The target was the putative chloroplastic GTP diphosphokinase RSH1 from Pentapetalae, possibly a single domain of it.

Target sequence: MSSREFVDTITRDLLGSRVFVFTPGGEIKHLPKGATVIDYAYMIHTEIGNKMVAAKVNGNLVSPLHVLANAEVVEIITYNIVY

Starting nanobody (both chains are numbered sequentially): QVQLQESGGGLVMTGGSLRLSCAVSGRISSIDLFAWFRQAPGKEREFVSGMIVSEGFTYSADSVKDRFTISRDKTKNTVYLQMNSLKPEDTAVYYCAALVENDNGPSDVGDDYFYWGQGTQVTVSS

Folding the sequences together gives this model.
């Protein structure tokens, strides 16, 4: 997919019932409008959702209840306890 | 480095209240998030309440959201967990935790470096 086709696809999602976000590595993820960071965490994997404490959105810490907006870069923060 | 020391645990009756304290020392200005966790015997450690320092925004797990409140006294470098309407299910060791992120640009993301206290026991009796 070209960069132009990529931008066109994301623009159409902005006009629909979906939202898109980026992983820190640049992968695109789609969710329904109104989805929160905790919803996104569970979409990735149940374990991630269960261990989530916070997220970074565009480099800023947010709560799991943060509502996602288009083009946000989302990094999920989980606790990572080694016994 | 960041050091955390919990206090204020003890035995309390069902329906009672207790306030936990967490004394914070070391590189306090580098802390981006405070959190309380708890671990009951035979269970995994679970999130209780958190505070995002830059905005003072607080949030809690659904199981405690109407009963437990995290707060902070910057002048005393102390984080609190106010626990009200306690139930036997709240019996656990409670841990204070802090997340430290580096702000050194794109290559230096906050690692999974949570600093932990040693815990304080809370026991809720019938």
């Amino acid at each position: 997919m070209s960069s132009r086709e990529f931008v066109d696809t994301i623009t159409r999602d902005l006009l629909g019932s979906r939202v898109f976000v980026f992983t820190p590595g640049g992968e695109i993820k789609h969710l329904p409008k109104g989805a929160t960071v905790i919803d996104y965490a569970y979409m990735i994997h149940t374990e991630i959702g269960n261990k989530m404490v916070a997220a970074k959105v565009n480099g800023n810490l947010v709560s799991p209840l943060h509502v996602l907006a288009n083009a946000e870069v989302v990094e999920i923060i989980t606790y990572n306890i080694v016994y | 480095q960041v050091q955390l020391q919990e206090s204020g645990g003890g035995l309390v009756m069902t329906g009672g209240s207790l306030r936990l304290s967490c004394a914070v020392s070391g590189r306090i200005s580098s802390i981006d998030l405070f959190a309380w966790f708890r671990q009951a015997p035979g269970k995994e450690r679970e999130f209780v309440s958190g505070m995002i320092v830059s905005e003072g925004f607080t949030y809690s797990a659904d199981s405690v959201k109407d009963r437990f409140t995290i707060s902070r006294d910057k002048t005393k470098n102390t984080v609190y967990l106010q626990m009200n309407s306690l139930k036997p299910e709240d019996t656990a060791v409670y841990y204070c935790a802090a997340l430290v992120e580096n702000d050194n640009g794109p290559s230096d993301v906050g690692d999974d470096y949570f600093y932990w206290g040693q815990g304080t026991q809370v026991t809720v009796s019938s």

All structures and statements about binding here came from computation, not from experiment.

In the first design, p.Asp108Pro and p.Gly110Ser in the binder's CDR3 loop raised predicted binding. Asp108 had made no steady contact, whereas Pro108 lay against target Thr23 and formed a backbone hydrogen bond with target Ile76. Gly110 had only grazed target Glu75; Ser110 rested against it and hydrogen-bonded through its backbone to target Ile76 and Thr78. Binder Pro106 also gained a backbone bond to target Gly25. Proline restricts a backbone and glycine loosens it, so together the substitutions may have steadied the loop along the target's strand. This design became the parent sequence.

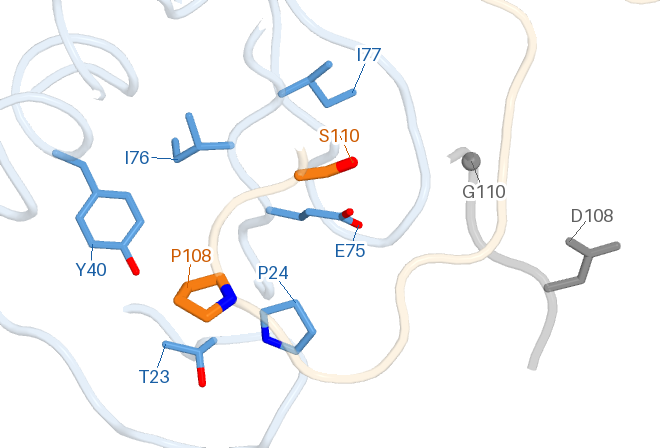
Substitutions p.Asp108Pro and p.Gly110Ser near target Thr23, Glu75 and Ile76, with old side chains gray, new ones orange and target residues blue. These views use one predicted model apiece and draw its polar contacts as dashes; the text follows the consensus of the predictions, so the two can differ.

Adding p.Leu33Val in CDR1 and p.Ile52Arg in CDR2 was expected to make binding much weaker. No reliable pose emerged. Leu33 had lightly touched target Val53, Ala54 and Leu61, while Ile52 had nestled against target Leu61 and Val62. A charged arginine plausibly suited this hydrophobic patch poorly, although either substitution could have been responsible.

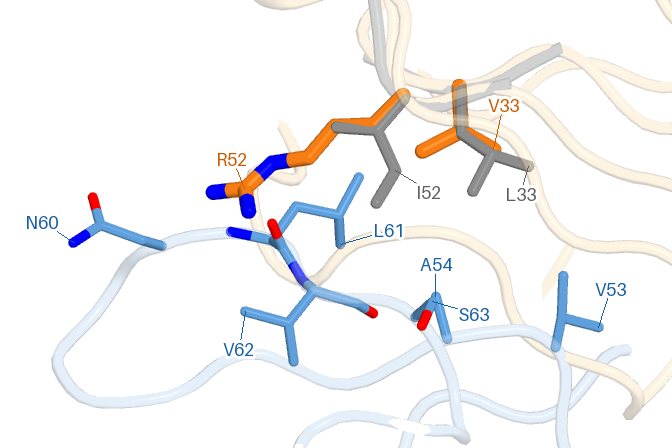
Substitutions p.Leu33Val and p.Ile52Arg laid onto the earlier pose, near target Val53, Leu61 and Val62.

The CDR3 mutant with p.Pro106Glu and p.Ser107Phe was classified as reducing predicted affinity. Phe107 reached target Lys56, Leu61 and Ile77, where serine had merely brushed target Pro24 and Glu75. However, the pose shifted, and Glu106 lacked the backbone bond to target Gly25. Binder Pro108 lost its hold on target Thr23 and Ile76, and binder Val109 left target Ile48. The new hydrophobic contact apparently did not repay these losses.

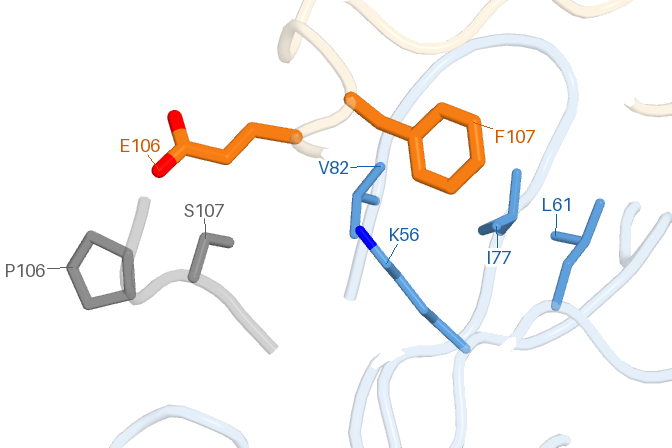
Substitutions p.Pro106Glu and p.Ser107Phe, with target Lys56, Leu61 and Ile77.

Carrying p.Tyr59His in CDR2 and p.Leu99Ala in CDR3, the binder was predicted to bind far worse than the parent sequence. It could not be placed with confidence. Tyr59 had hydrogen-bonded to the backbone of target Val53 and leaned on target Ser63 and Pro64, and Leu99 had contacted target Ile77. Both replacements were smaller, and histidine probably could not match the reach of the tyrosine hydroxyl.

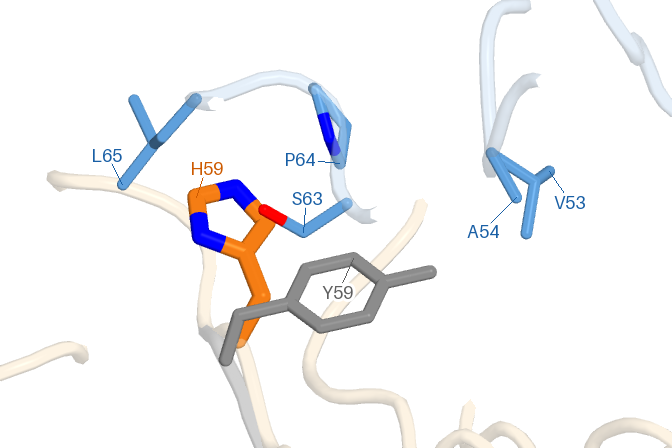
Substitution p.Tyr59His laid onto the earlier pose, near target Val53, Ser63 and Pro64.

For p.Leu33Arg in CDR1 with p.Phe114Trp in CDR3, the computed verdict was a large loss. No dependable complex was obtained. Phe114 had fitted against target Val53 and Tyr79, where tryptophan may have been too bulky. Arg33, meanwhile, would have brought a charge to the nonpolar surface beside target Leu61.

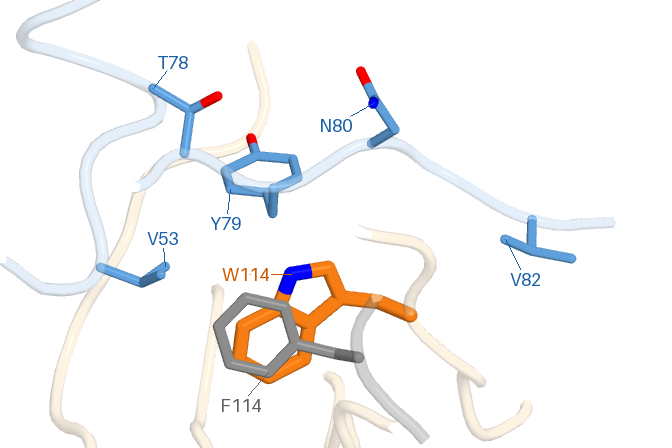
Substitution p.Phe114Trp, with target Val53 and Tyr79.

Next, p.Leu33Asn, p.Tyr59Ser and p.Asp111Ser sharply lowered predicted binding. The pose was again uncertain. Serine kept a hydroxyl at binder position 59, but without the ring that had carried it to target Val53. The design also made position 33 polar and altered the CDR3 residue lying against target Asn80, so the causes could not be separated.

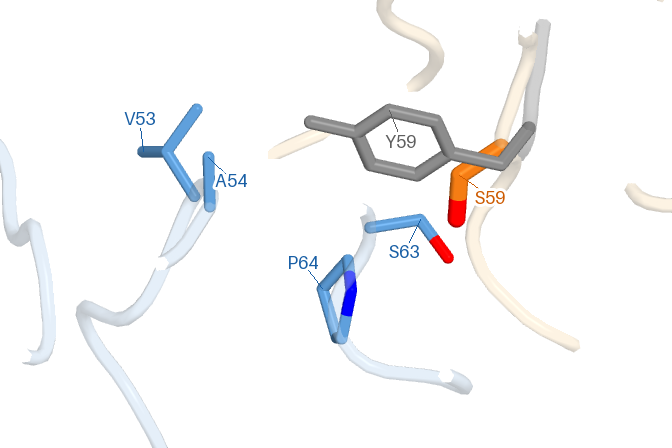
Substitution p.Tyr59Ser laid onto the earlier pose, near target Val53, Ser63 and Pro64.

Introducing p.Tyr59Pro and p.Asp112Phe was expected to weaken binding greatly. No credible pose was found. Asp112 in CDR3 had only skimmed target Thr78 and Asn80, whereas proline removed the aromatic ring and hydroxyl of the well-engaged Tyr59. That seemed the likelier cause, leaving the effect of Phe112 unknown.

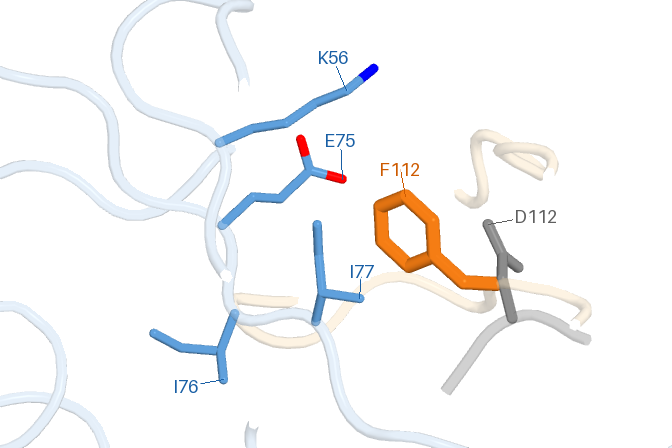
Substitution p.Asp112Phe, with target Lys56, Glu75 and Ile77.

The mutant combining p.Ser107Gln and p.Pro108Tyr fell in the affinity-reducing class of predictions. Its placement was unreliable. Ser107 had made only faint contact, but Pro108 had sat against target Thr23 and bonded to the backbone of target Ile76. Larger side chains and the loss of proline's rigidity may have unsettled this stretch of CDR3.

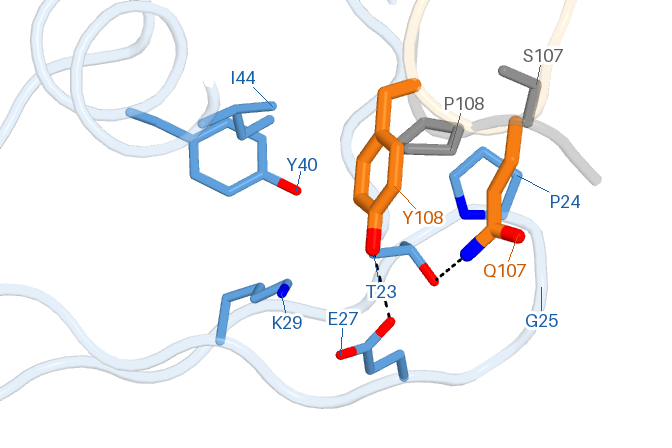
Substitutions p.Ser107Gln and p.Pro108Tyr, with target Thr23, Pro24 and Tyr40.

With p.Gly105Ser, p.Pro106Ser and p.Asp112Trp in CDR3, the binder was modelled to bind better than the parent sequence. Neither serine made steady contact, but Trp112 covered target Leu61 and Ile77, a nonpolar surface well suited to a broad indole ring. As the pose shifted, binder Arg45 gained contact with target Tyr79, Tyr59 with target Val53, and Ser110 bonded through its backbone to target Glu75. Binder Leu99 left target Ile77, and the links to target Gly25 and from binder Pro108 were lost. Tryptophan was the likeliest contributor, though it was not tested alone. All three substitutions entered the parent sequence.

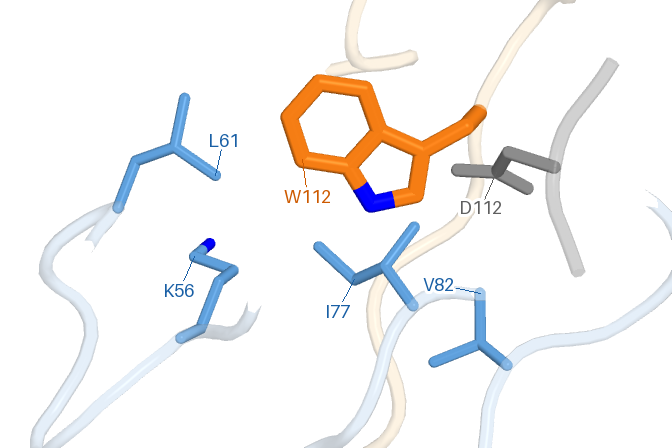
Substitution p.Asp112Trp, with target Lys56, Leu61 and Ile77.

The pair p.Phe57Leu in CDR2 and p.Tyr113Glu in CDR3 was judged a predicted loss. Leu57 scarcely reached target Ser63, on which phenylalanine had rested, and neither residue at position 113 made steady contact. The pose moved, restoring contacts with target Thr23 and Gly25 but separating binder Ile52 from target Ser63 and Arg45 from target Tyr79. Reduced CDR2 packing was one possible explanation.

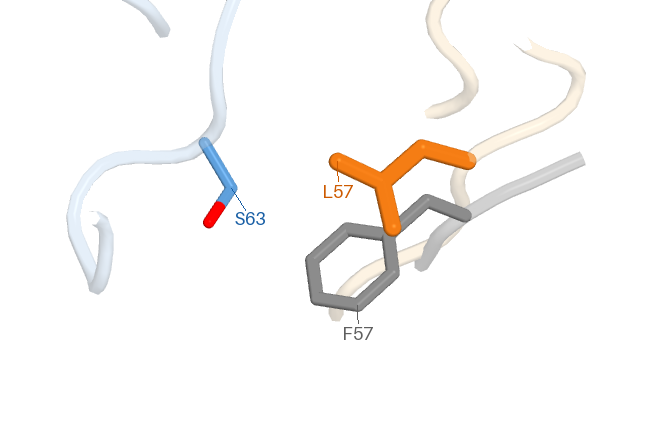
Substitution p.Phe57Leu beside target Ser63.

Together, p.Leu33Asp, p.Phe57Leu and p.Tyr59Trp greatly lowered predicted binding. No trustworthy pose resulted. Leu33 now lay against target Val53, an unfavorable neighbor for a charged aspartate. Leu57 offered target Ser63 less surface, and Trp59, although aromatic, lacked tyrosine's hydroxyl and shape.

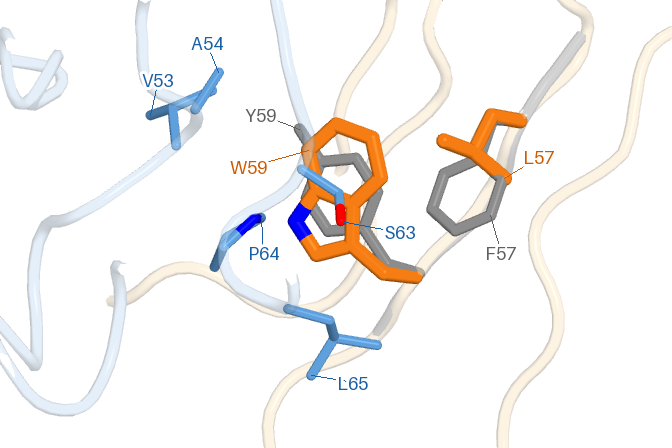
Substitutions p.Phe57Leu and p.Tyr59Trp laid onto the earlier pose, near target Val53, Ser63 and Pro64.

Adding p.Leu99Asp and p.Tyr113Glu to CDR3 was expected to make binding much tighter. Leu99 had by then only grazed target Val53, and neither new residue made steady contact, so direct interactions did not explain the gain. In the shifted pose, binder Asn104 hydrogen-bonded to target Lys56, Ser106 bonded to the backbone of target Gly25, and Pro108 met target Thr23. The salt bridge from binder Glu101 to target Lys56 disappeared, as did the backbone bond from Ser110 to target Glu75. The substitutions may have acted by reshaping the loop. Both joined the parent sequence, including Glu113, which had earlier been part of a predicted loss.

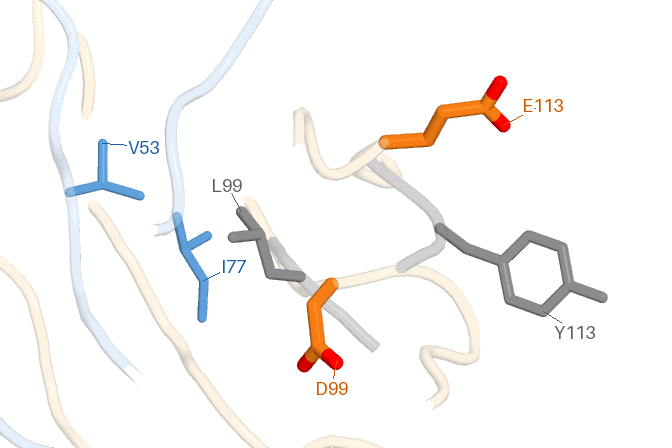
Substitutions p.Leu99Asp and p.Tyr113Glu, with target Val53 and Ile77.

The CDR3 mutant with p.Asn104Val and p.Ser106Asp was classified as neutral for predicted affinity. Val104 gave up the hydrogen bond to target Lys56, while Asp106 preserved the bond to target Gly25, which used only backbone atoms. The Lys56 bond therefore appeared dispensable, unless aspartate compensated for it. The parent sequence was retained.

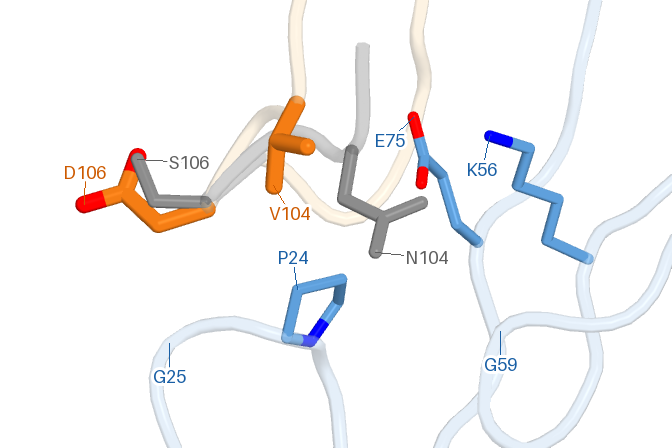
Substitutions p.Asn104Val and p.Ser106Asp, with target Gly25 and Lys56.

Carrying p.Leu33Phe, p.Ser105Arg and p.Asp111Arg, the binder was predicted to bind far worse than the parent sequence. Phe33 pressed on target Leu61, and Arg105 made only glancing contacts. Arg111 spread along target Tyr79 through Val82 but lacked aspartate's hydrogen bond to target Thr78, and binder Asn104 released target Lys56. More contact did not mean a better prediction, perhaps because the larger side chains fitted less precisely.

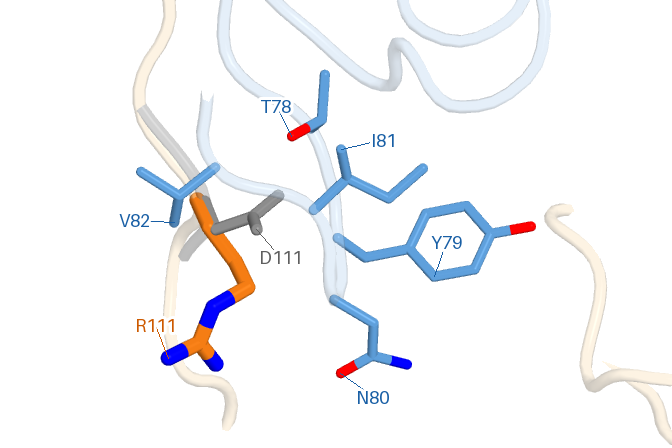
Substitution p.Asp111Arg, with target Thr78 through Val82.

For p.Leu33Val with p.Asp111Thr, the modelled verdict was a large loss. Thr111 kept the hydrogen bond to target Thr78 and added contact with target Tyr79, while Val33 just brushed target Leu61. Although some contacts formed elsewhere, framework Glu44 lost its salt bridge to target Lys51, and binder Ser110 no longer lay against target Glu75. The modest local changes did not readily explain so large a decline.

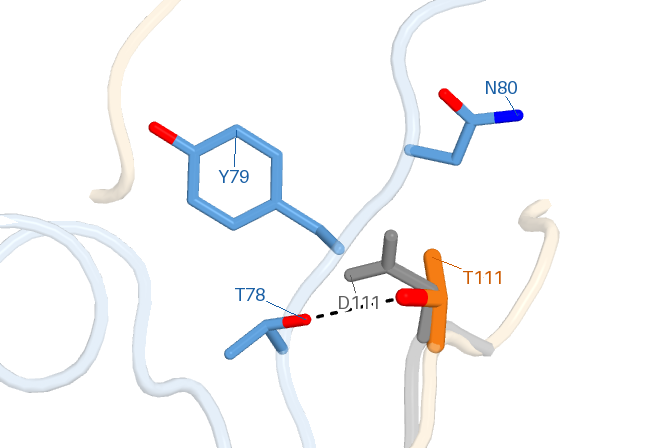
Substitution p.Asp111Thr, with target Thr78, Tyr79 and Asn80.

In CDR3, p.Ser110Gly and p.Trp112Tyr strongly lowered predicted binding. Gly110 retained the backbone bonds but lost serine's hydrogen bond to target Glu75. Tyr112 hydrogen-bonded to target Lys56 and Glu75 but, unlike tryptophan, did not cover target Leu61. The salt bridge to target Lys51 also vanished. New polar bonds seemed a poor exchange for what was lost.

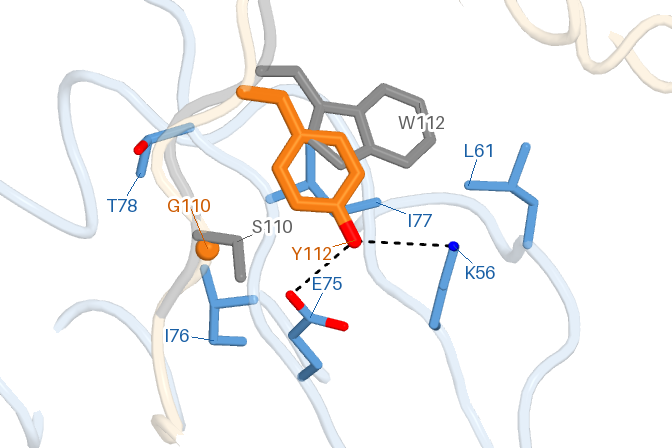
Substitutions p.Ser110Gly and p.Trp112Tyr, with target Lys56, Leu61 and Glu75.

Combining p.Asn104Gly with p.Trp112Tyr was expected to make binding much weaker. Gly104 lost the bond to target Lys56. Tyr112 kept contact with target Ile77 and the backbone of Thr78, but missed target Lys56 and Leu61. Because losing Asn104 had been tolerated earlier, the smaller ring was the stronger suspect, although glycine might also have loosened the loop.

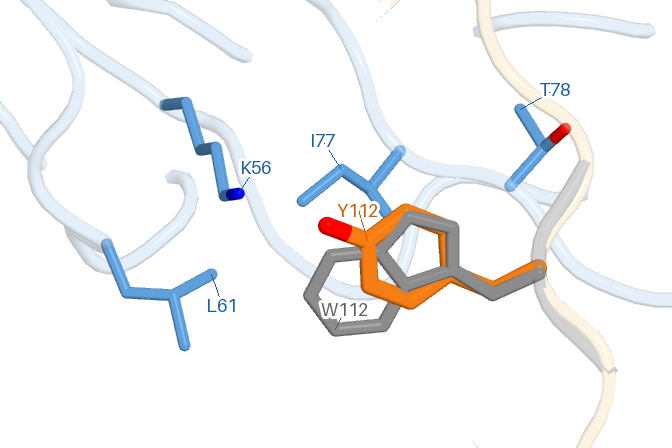
Substitution p.Trp112Tyr, with target Lys56, Leu61 and Ile77.

The mutant bearing p.Ser105Lys, p.Ser110Ile and p.Trp112Gln was classified as strongly reducing predicted affinity. It had no convincing pose. Ser105 had been peripheral, but Ile110 could not supply a side-chain hydrogen bond to target Glu75, and Gln112 offered little hydrophobic surface to target Leu61 and Ile77. Two neighboring anchors had probably been weakened at once.

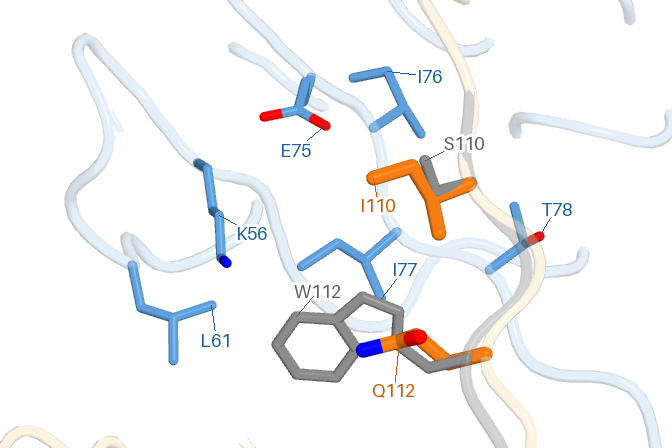
Substitutions p.Ser110Ile and p.Trp112Gln, with target Leu61, Glu75 and Ile77.

The best design overall carried p.Leu99Asp, p.Gly105Ser, p.Pro106Ser, p.Asp108Pro, p.Gly110Ser, p.Asp112Trp and p.Tyr113Glu, all in CDR3. It was predicted to bind far better than the starting nanobody, with a confidently modelled interface.

Its sequence was: QVQLQESGGGLVMTGGSLRLSCAVSGRISSIDLFAWFRQAPGKEREFVSGMIVSEGFTYSADSVKDRFTISRDKTKNTVYLQMNSLKPEDTAVYYCAADVENDNSSSPVSDWEFYWGQGTQVTVSS

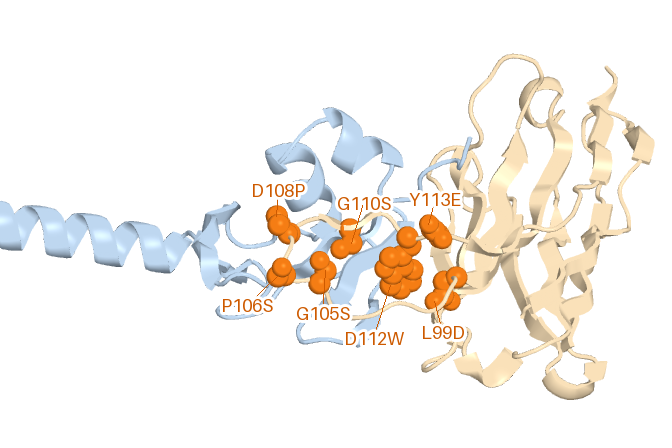
The final complex, with the target pale blue, the binder pale orange and side chains differing from the start as orange spheres.

The predictions favored a CDR3 whose backbone paired with target Ile76 and Thr78. Along that loop they favored a rigid Pro108 against target Thr23, a hydrophobic Val109 against target Ile44 and Ile48, a small hydroxyl-bearing Ser110 at target Glu75, Asp111 at target Thr78, and a large Trp112 across target Lys56, Leu61 and Ile77. Binder Tyr59 supplied a ring and a hydrogen bond near target Val53 and Pro64, and Ile52 covered target Leu61 and Val62. Binder Phe37, Phe47 and Phe114 shared the surface formed by target Val53 and Tyr79, while Glu44 paired with target Lys51. Binder positions 104 and 106 tolerated some variation, and acidic residues at 99 and 113 were favored together without steady contact.

The predictions argued against shrinking Trp112, enlarging Ser107, or replacing Tyr59, Asp111 or even the lightly engaged Leu33. Every such design fared worse, although each held other substitutions that could have shared the blame. Added contacts were generally disfavored when they came at the cost of established anchors.